A protein surface that mixes charged side chains with exposed hydrocarbon poses an awkward chemical problem. Burying a charge costs it its water unless a polar partner is at hand, while nonpolar patches need a close fit in shape. The surface here belongs to a putative L-fucose mutarotase from Mobilicoccus, possibly one domain of it, and the binder is an antibody Fv. Every structure and outcome described here is computed, and none is measured.

Target sequence: MLRHIPSVLSPDLVKALMEMGEGDEIVLGEAGLPAHSVHPQVLRADGVEIVDLLAAVLELMPLDMTSDEQVILLGDDDGNPPPSWERYEPLFAGDVEVAALPRAGFYENMVGAAVVVVTGTRERGSSIVLRKGALD

Starting Fv: VH: EVQLVQSGAEVKKPGASVKVSCKASGYTITDYPMYWVRQAPGQGLEWIGEIWLVFDLINFNEKFKSRATLTVDTSTSTAYLELSSLRSEDTAVYYCARGPPDQYWGQGTLVTVSS VL: DIQMTQSPSSLSASVGDRVTITCKASQNVYRLLAWFQQKPGKAPKGLIYSASKLDSGVPSRFSGSGSGTDFTLTISSLQPEDFATYYCQQSFIPPKTFGQGTKVEIK

Folding the sequences together gives this model.
């Protein structure tokens, strides 16, 4: 354990966060996500809820405030945010720009992510993507 | 090596149906989206639909939704496009294509609709 | 449906030229944009996905940039094999529409 590193973050996840470049994305995925079938970089956080993992990641990882959006959510077919956003939004220190993508767009975007973390959260539509900002 | 090999050219009359096959090798067919795209002679590319079984996703261009069927036979690793009620404007080369990462295309299947 | 508009519809260039092709979406497609190359009588070939990520085996002279509604494909030094028609495609919302194409011809 290191000072200032939330204990919920595994060594492999901290390593992945450090290795991500500016503009790279991390996916925090619901338990049923078949990530191993569709992505080469999968970490597991079994038994960890997305909301807790998200809070921990946000303590360490800056967001790309120069991009059009910093957060991507799994939205409904009309692009409306999922109910989970209400629980996630307070975790962000300031205003962030959010995109809620329908399933097809969300999963296609996930293919290009740097890393996918499969969590213990079972709620459908709870998956969230964060875009990393400048390393300085 | 990823390959998509399509069935041969077809000549059909208006009102008939056509079923184009696309045999995938070098990857698991269910794990990537399979797109179907056509190109009429001298024209650009027109997206018909997609099937991505691992996420239980099937989507169509509304233009084709009432006439098109997309299926996958996982035992033969083969995707199919069936297009019914053919018209002369359906004359085109039909492609299957695998979505990213990396994008692969079949060689194309010419479907000619003429009386 | 999201309309994808490419500019220019054709251009003439010499080997060694820097070529820029633009693609404009009628609404925000985020970074869900791909670029393809097609030669006469051949199937299209993937170049770029997610706006800027090169497909495997694509030469580094090809690059993509942009997000939202405005995207660019750049060929830094045109080679003889690059004379072709180029298409963009949005992959955000079905139908996953293509641009009308840009023909790059030898000058």
């Amino acid at each position: 354990m290191l000072r200032h590193i939330p204990s919920v973050l595994s060594p492999d996840l901290v390593k992945a966060l450090m290795e991500m470049g500016e503009g790279d994305e991390i996916v925090l995925g619901e338990a049923g996500l078949p990530a191993h079938s569709v992505h080469p970089q999968v970490l597991r956080a079994d038994g960890v809820e997305i909301v807790d993992l998200l809070a921990a990641v946000l303590e360490l990882m800056p967001l790309d405030m120069t991009s059009d959006e910093q957060v991507i959510l799994l939205g409904d077919d009309d692009g409306n945010p999922p109910p989970s956003w209400e629980r996630y939004e307070p975790l962000f220190a300031g205003d962030v720009e959010v995109a809620a993508l329908p399933r097809a767009g969300f999963y296609e975007n996930m293919v290009g992510a740097a890393v996918v973390v499969v969590t213990g959260t079972r709620e459908r539509g709870s998956s969230i993507v964060l875009r990393k900002g400048a390393l300085d | 090596e990823v390959q998509l090999v399509q069935s041969g050219a077809e000549v059909k009359k208006p009102g008939a149906s056509v079923k184009v096959s696309c045999k995938a090798s070098g990857y698991t067919i269910t794990d990537y989206p399979m797109y179907w795209v056509r190109q009429a002679p001298g024209q650009g590319l027109e997206w018909i639909g997609e099937i991505w079984l691992v996420f239980d996703l099937i989507n169509f261009n509304e233009k084709f939704k009432s006439r098109a069927t997309l299926t996958v036979d996982t035992s033969t690793s083969t995707a199919y496009l069936e297009l019914s009620s053919l018209r002369s404007e359906d004359t085109a080369v039909y492609y299957c294509a695998r979505g990213p990462p990396d994008q692969y295309w079949g060689q194309g299947t010419l479907v000619t609709v003429s009386s | 449906d999201i309309q994808m508009t490419q500019s220019p519809s054709s251009l003439s260039a010499s080997v060694g030229d820097r070529v820029t092709i633009t693609c404009k979406a009628s609404q925000n497609v985020y970074r869900l944009l791909a670029w393809f190359q097609q030669k006469p009588g051949k199937a299209p070939k993937g170049l770029i996905y997610s706006a800027s990520k090169l497909d495997s085996g694509v030469p580094s002279r090809f690059s993509g940039s942009g997000s939202g509604t405005d995207f660019t494909l750049t060929i830094s030094s045109l080679q003889p094999e690059d004379f072709a028609t180029y298409y963009c495609q949005q992959s955000f919302i079905p139908p996953k529409t293509f641009g009308q194409g840009t023909k790059v011809e030898i000058k």

Numbering runs sequentially along each chain. The site centres on a target helix running from Arg103 to Gly112, with Glu108 in its middle and a neighbouring patch formed by Pro34, Ser37 and Val38. The starting Fv is the first lead.

The first variant combines heavy-chain p.Pro100Glu in CDR-H3 with light-chain p.Leu32Ala in CDR-L1, and the predicted loss is large. The model cannot place this Fv reliably, so its new contacts are unknown. Previously the proline grazed target Glu108 and Val111, and the leucine rested against target Gly105 and Asn109. An acid beside Glu108 could be repelled, and alanine could leave a gap, but the two effects cannot be separated.

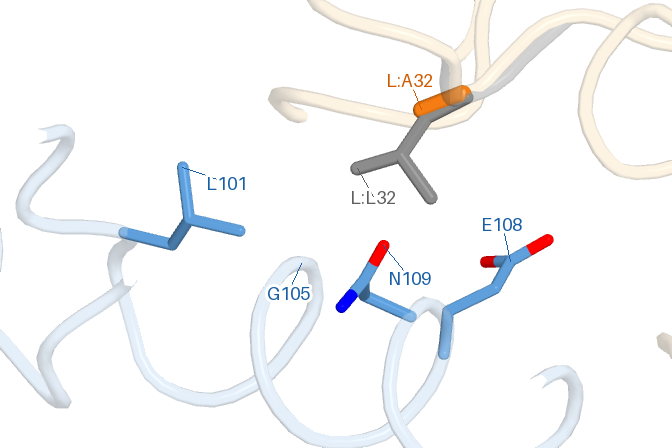
Light-chain p.Leu32Ala, laid onto the earlier pose near target Leu101, Gly105, Glu108 and Asn109, with the old side chain gray, the new one orange and target residues blue. These views use one predicted model apiece and draw its polar contacts as dashes; the text follows the consensus of the predictions, so the two can differ.

With heavy-chain p.Leu57Asn in CDR-H2, the modelled interaction gets weaker. Leucine lies against target Arg103 and Ala104, whereas asparagine only brushes Ala104. The alanine methyl and the hydrocarbon stem of arginine probably suit a nonpolar partner better than an amide. The starting Fv remains the current lead.

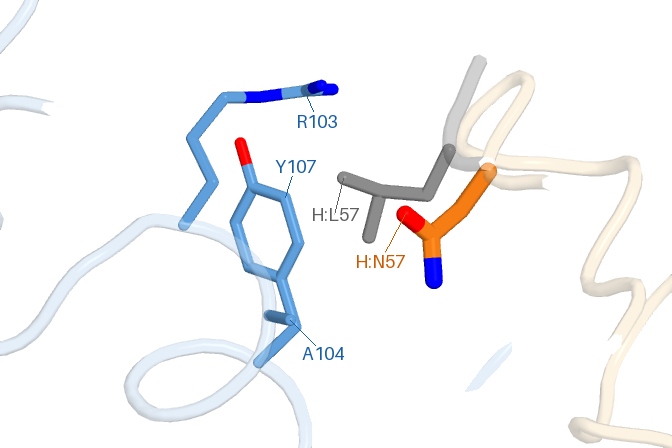
Heavy-chain p.Leu57Asn beside target Arg103, Ala104 and Tyr107.

Light-chain p.Ser91Arg in CDR-L3 gives a predicted gain. Serine hydrogen-bonds to target Glu108, while arginine both lies along that side chain and forms a salt bridge with it. Heavy-chain Tyr35 loses its own hydrogen bond to the glutamate, but charge pairing and closer packing apparently outweigh that. This variant becomes the current lead.

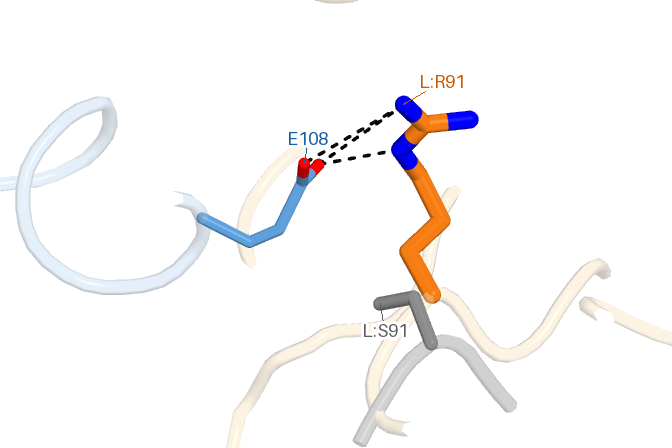
Light-chain p.Ser91Arg with target Glu108.

Heavy-chain p.Asp31Asn in CDR-H1, together with light-chain p.Phe92Leu in CDR-L3, makes the Fv more likely to bind, by the model. Asparagine keeps the aspartate's contact with target Ser37 and adds a hydrogen bond to its backbone; an amide can donate such a bond, which a carboxylate cannot. Leucine retains target Pro102 but gives up the phenylalanine's contact with Leu101. The new bond is a plausible cause, though neither swap is tested alone. Both are carried forward.

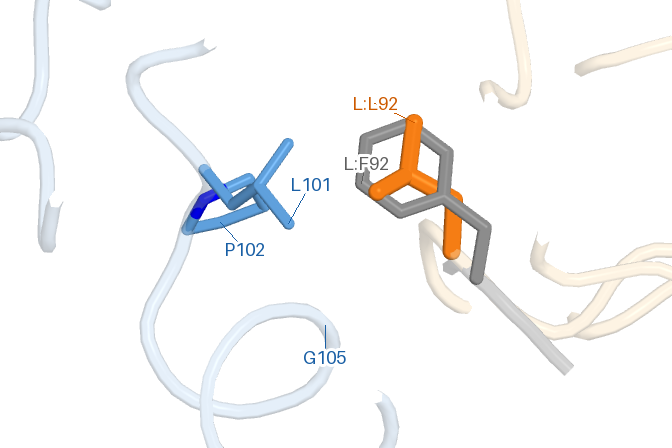
Light-chain p.Phe92Leu near target Leu101, Pro102 and Gly105.

For heavy-chain p.Trp52Val in CDR-H2, the predicted effect is negative. The broad indole spans target Tyr107, Glu108 and Val111, while valine makes no lasting contact and seems too short to reach the helix. Heavy-chain Leu57 also loses target Arg103, and light-chain Leu92 loses target Pro102, suggesting that the tryptophan helps seat the whole Fv. It stays in the current lead.

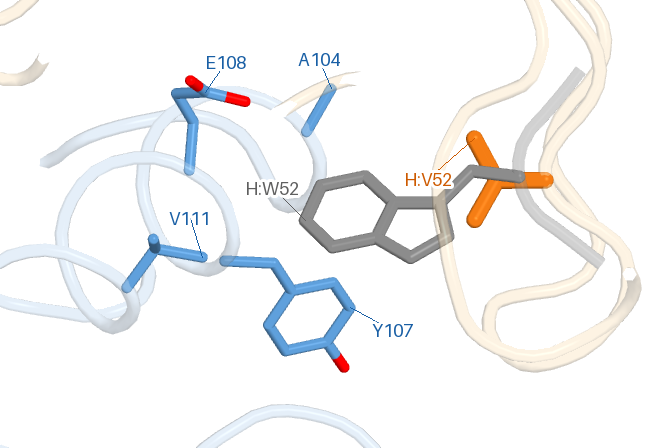
Heavy-chain p.Trp52Val facing target Ala104, Tyr107, Glu108 and Val111.

Heavy-chain p.Ile58Leu, also in CDR-H2, leaves the modelled interaction essentially unchanged. Neither isomer engages the target consistently, so rearranging the branch probably matters little. Light-chain Tyr30 loses its contact with target Glu69 at no evident cost. The swap is not kept.

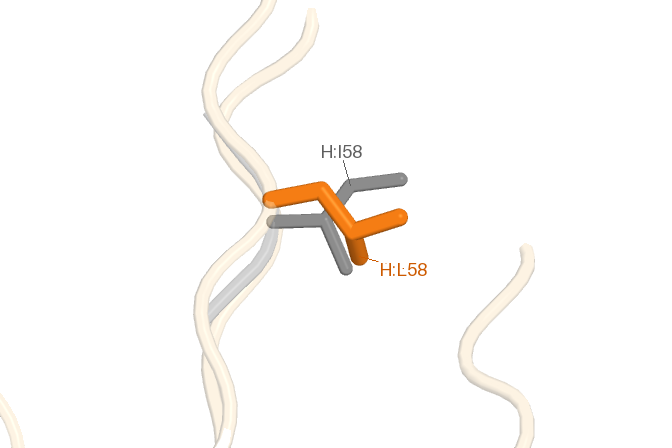
Heavy-chain p.Ile58Leu, with no target residue close enough to be drawn.

Pairing light-chain p.Arg31Tyr in CDR-L1 with light-chain p.Arg91Asn in CDR-L3 produces a predicted loss. Tyrosine removes a close approach of like charges with target Arg131, but also most of the contact there. Asparagine still touches target Glu108, without the salt bridge. Heavy-chain Tyr35 regains its bond to that glutamate and light-chain Pro94 meets target Ala104, yet these do not compensate. The missing charge pair is a likely contributor, and the current lead keeps both arginines.

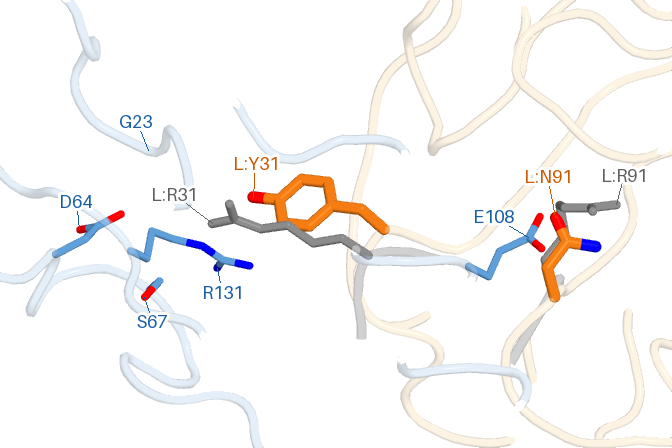
Light-chain p.Arg31Tyr and p.Arg91Asn with target Gly23, Asp64, Ser67, Glu108 and Arg131.

The variant carrying heavy-chain p.Phe55Tyr in CDR-H2 and light-chain p.Tyr30Phe in CDR-L1 is about as likely to bind as the current lead, by the model. The new heavy-chain tyrosine keeps target Pro34, Tyr107 and the backbone hydrogen bond with Arg103, though it loses Val38. The light-chain phenylalanine covers target Glu69, Ala99 and Leu101 just as tyrosine did. The rings appear to matter more than the hydroxyls, and neither swap is adopted.

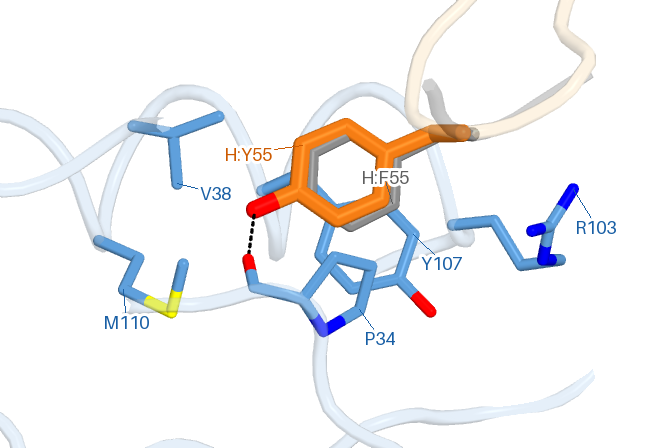
Heavy-chain p.Phe55Tyr among target Pro34, Val38, Arg103, Tyr107 and Met110.

When heavy-chain p.Glu50Leu and p.Phe55Gly are made together in CDR-H2, the modelled interaction gets much weaker. The glutamate only skimmed target Ala104, and leucine has no regular partner. Glycine preserves the backbone bond with target Arg103 but abandons Pro34, Val38 and Tyr107. Heavy-chain Trp52 picks up target Pro34 and Val38 while leaving Glu108 and Val111, as if sliding into the vacancy, and heavy-chain Asn31 loses its hydrogen bond. The current lead stands.

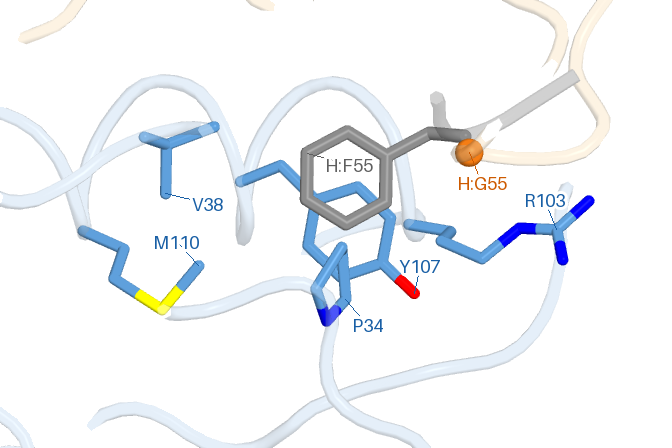
Heavy-chain p.Phe55Gly with target Pro34, Val38, Arg103, Tyr107 and Met110.

Heavy-chain p.Pro33Leu in CDR-H1 and heavy-chain p.Gln103His in CDR-H3 together have a positive predicted effect. The leucine, like the proline, makes only glancing contact with target Glu108, and neither the glutamine nor the histidine holds on to the target. The contacts do not explain this result. A change in loop shape is conceivable, and both swaps enter the current lead.

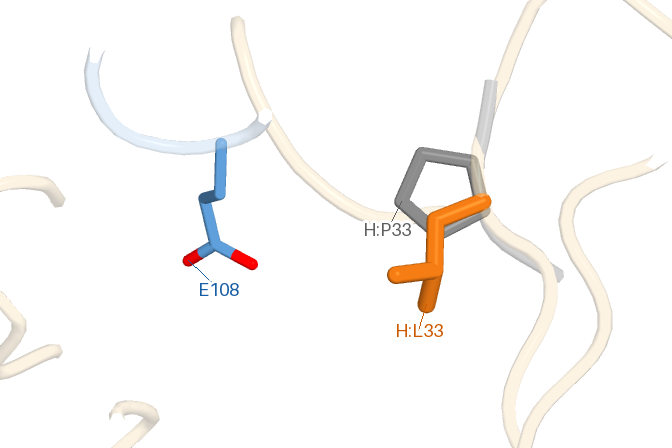
Heavy-chain p.Pro33Leu near target Glu108.

Combining heavy-chain p.Val54Pro in CDR-H2 with light-chain p.Arg91Lys in CDR-L3 leaves the Fv less likely to bind, by the model. Proline keeps valine's contact with target Pro34 and adds Ser37, but heavy-chain Asn31 loses its hold on that serine. Lysine preserves the salt bridge to target Glu108 without arginine's packing, and neighbouring contacts shuffle. Either the stiffer loop or the loss of the flat guanidinium could be responsible. Both swaps are dropped.

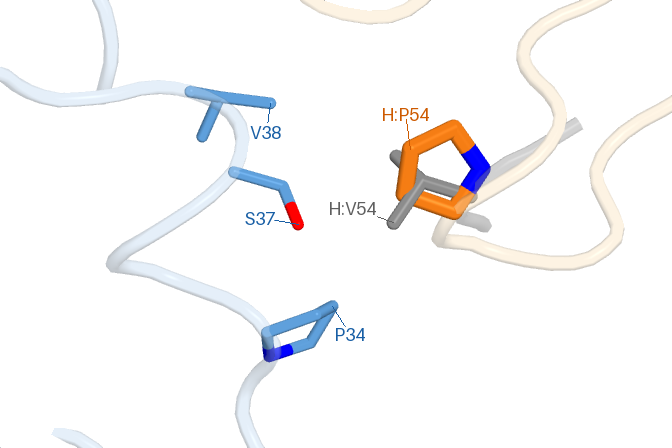
Heavy-chain p.Val54Pro beside target Pro34, Ser37 and Val38.

A predicted loss follows heavy-chain p.Phe55Glu in CDR-H2. Glutamate gains a salt bridge to target Arg103 and retains the backbone bond and contacts with Pro34 and Tyr107, but not Val38. Heavy-chain Trp52 comes away from target Glu108 and Val111, and the heavy-chain Asn31 hydrogen bond disappears. Even with a new salt bridge from light-chain Arg31 to target Glu25, charge seems a poor substitute for a ring in this largely nonpolar patch. The current lead keeps phenylalanine.

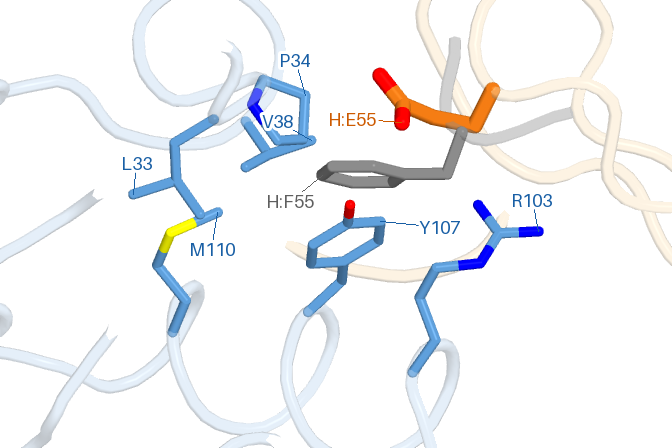
Heavy-chain p.Phe55Glu among target Leu33, Pro34, Val38, Arg103, Tyr107 and Met110.

Heavy-chain p.Val54Trp in CDR-H2 plus light-chain p.Arg31Asp in CDR-L1 has a strongly negative predicted effect. Tryptophan extends from target Pro34 to His36, while heavy-chain Phe55 loses target Val38 and heavy-chain Asn31 loses its hydrogen bond, which hints at crowding. Aspartate might be expected to attract target Arg131, but it loses arginine's contact there and merely grazes Asn109. The share of each swap is unknown, and neither is retained.

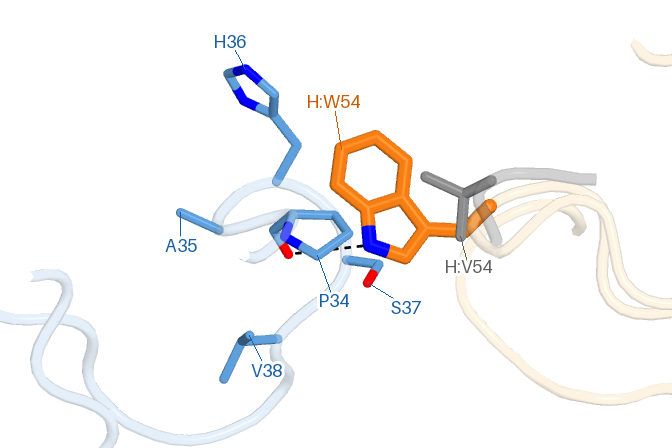
Heavy-chain p.Val54Trp alongside target Pro34, Ala35, His36, Ser37 and Val38.

With heavy-chain p.Phe55Gly on its own, the modelled interaction weakens. The ring's contacts with target Pro34, Val38 and Tyr107 vanish, leaving the backbone bond with Arg103. Heavy-chain Trp52 again trades target Glu108 and Val111 for Val38, and heavy-chain Asn31 again loses its bond, so the ring probably also keeps its neighbours in place. The earlier, larger loss suggests that heavy-chain p.Glu50Leu added harm, although the lead has changed since then. The swap is discarded.

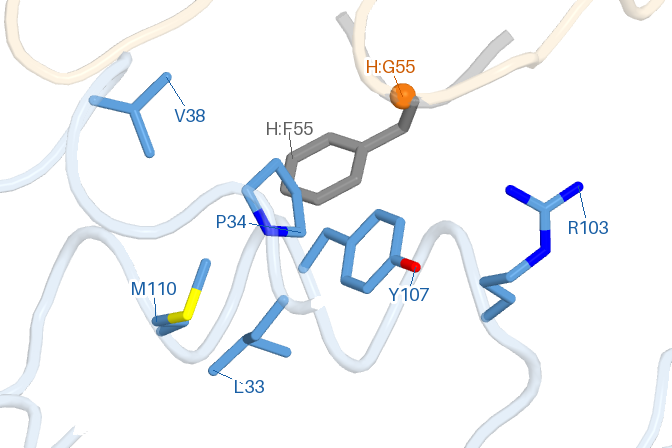
Heavy-chain p.Phe55Gly facing target Leu33, Pro34, Val38, Arg103, Tyr107 and Met110.

Heavy-chain p.Asn59Tyr in CDR-H2 brings no clear predicted gain or loss. Tyrosine settles against target Ala104, which asparagine hardly reached, but heavy-chain Leu57 loses that same contact. CDR-L3 adds contacts with target Pro102, Ala104 and Gly105, including a bond between backbones. These additions bring no net benefit, perhaps because the tyrosine partly replaces existing packing, and the current lead is unchanged.

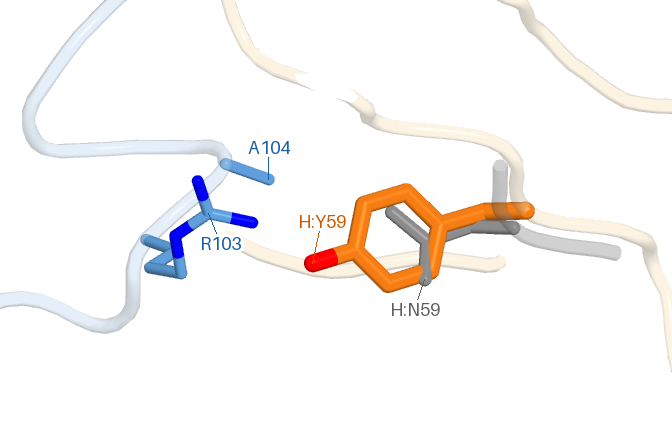
Heavy-chain p.Asn59Tyr near target Arg103 and Ala104.

The best design overall carries heavy-chain p.Asp31Asn, p.Pro33Leu and p.Gln103His with light-chain p.Ser91Arg and p.Phe92Leu. By the model, it is far more likely to bind than the starting Fv, and its interface is predicted with confidence.

Final Fv: VH: EVQLVQSGAEVKKPGASVKVSCKASGYTITNYLMYWVRQAPGQGLEWIGEIWLVFDLINFNEKFKSRATLTVDTSTSTAYLELSSLRSEDTAVYYCARGPPDHYWGQGTLVTVSS VL: DIQMTQSPSSLSASVGDRVTITCKASQNVYRLLAWFQQKPGKAPKGLIYSASKLDSGVPSRFSGSGSGTDFTLTISSLQPEDFATYYCQQRLIPPKTFGQGTKVEIK

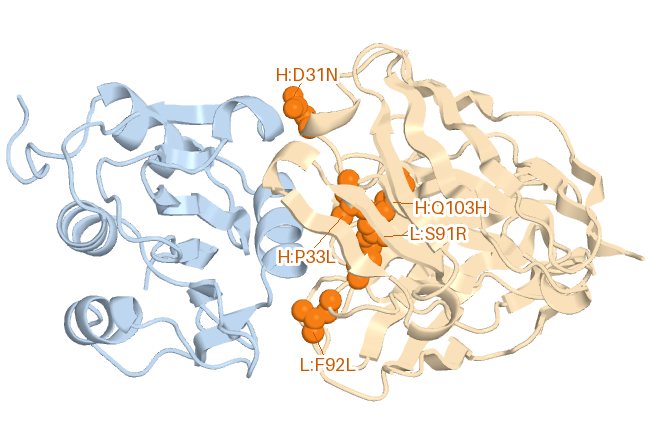
The final complex, with the target pale blue, the binder pale orange and side chains that differ from the start as orange spheres.

The predictions favor a binder that pairs the charge of target Glu108 and covers the surrounding surface with rings and aliphatic side chains. Arginine at light-chain 91 supplies both a salt bridge and packing. Heavy-chain 52 calls for a large ring across target Tyr107, Glu108 and Val111, heavy-chain 55 for an aromatic against target Pro34 and Tyr107, and heavy-chain 57 for a nonpolar side chain over target Arg103 and Ala104. Evidence from paired swaps also supports an amide at heavy-chain 31, leucine at light-chain 92 and heavy-chain 33, histidine at heavy-chain 103, and either phenylalanine or tyrosine at light-chain 30.

The predictions disfavor shrinking the CDR-H2 aromatics, replacing heavy-chain Phe55 with an acid, or putting an amide in place of heavy-chain Leu57. Heavy-chain Glu50, Val54 and Pro100 and light-chain Arg31 and Leu32 are best left alone for now, though each was changed only within a losing pair. In these models, a new contact is of little use if it unseats those already holding the helix.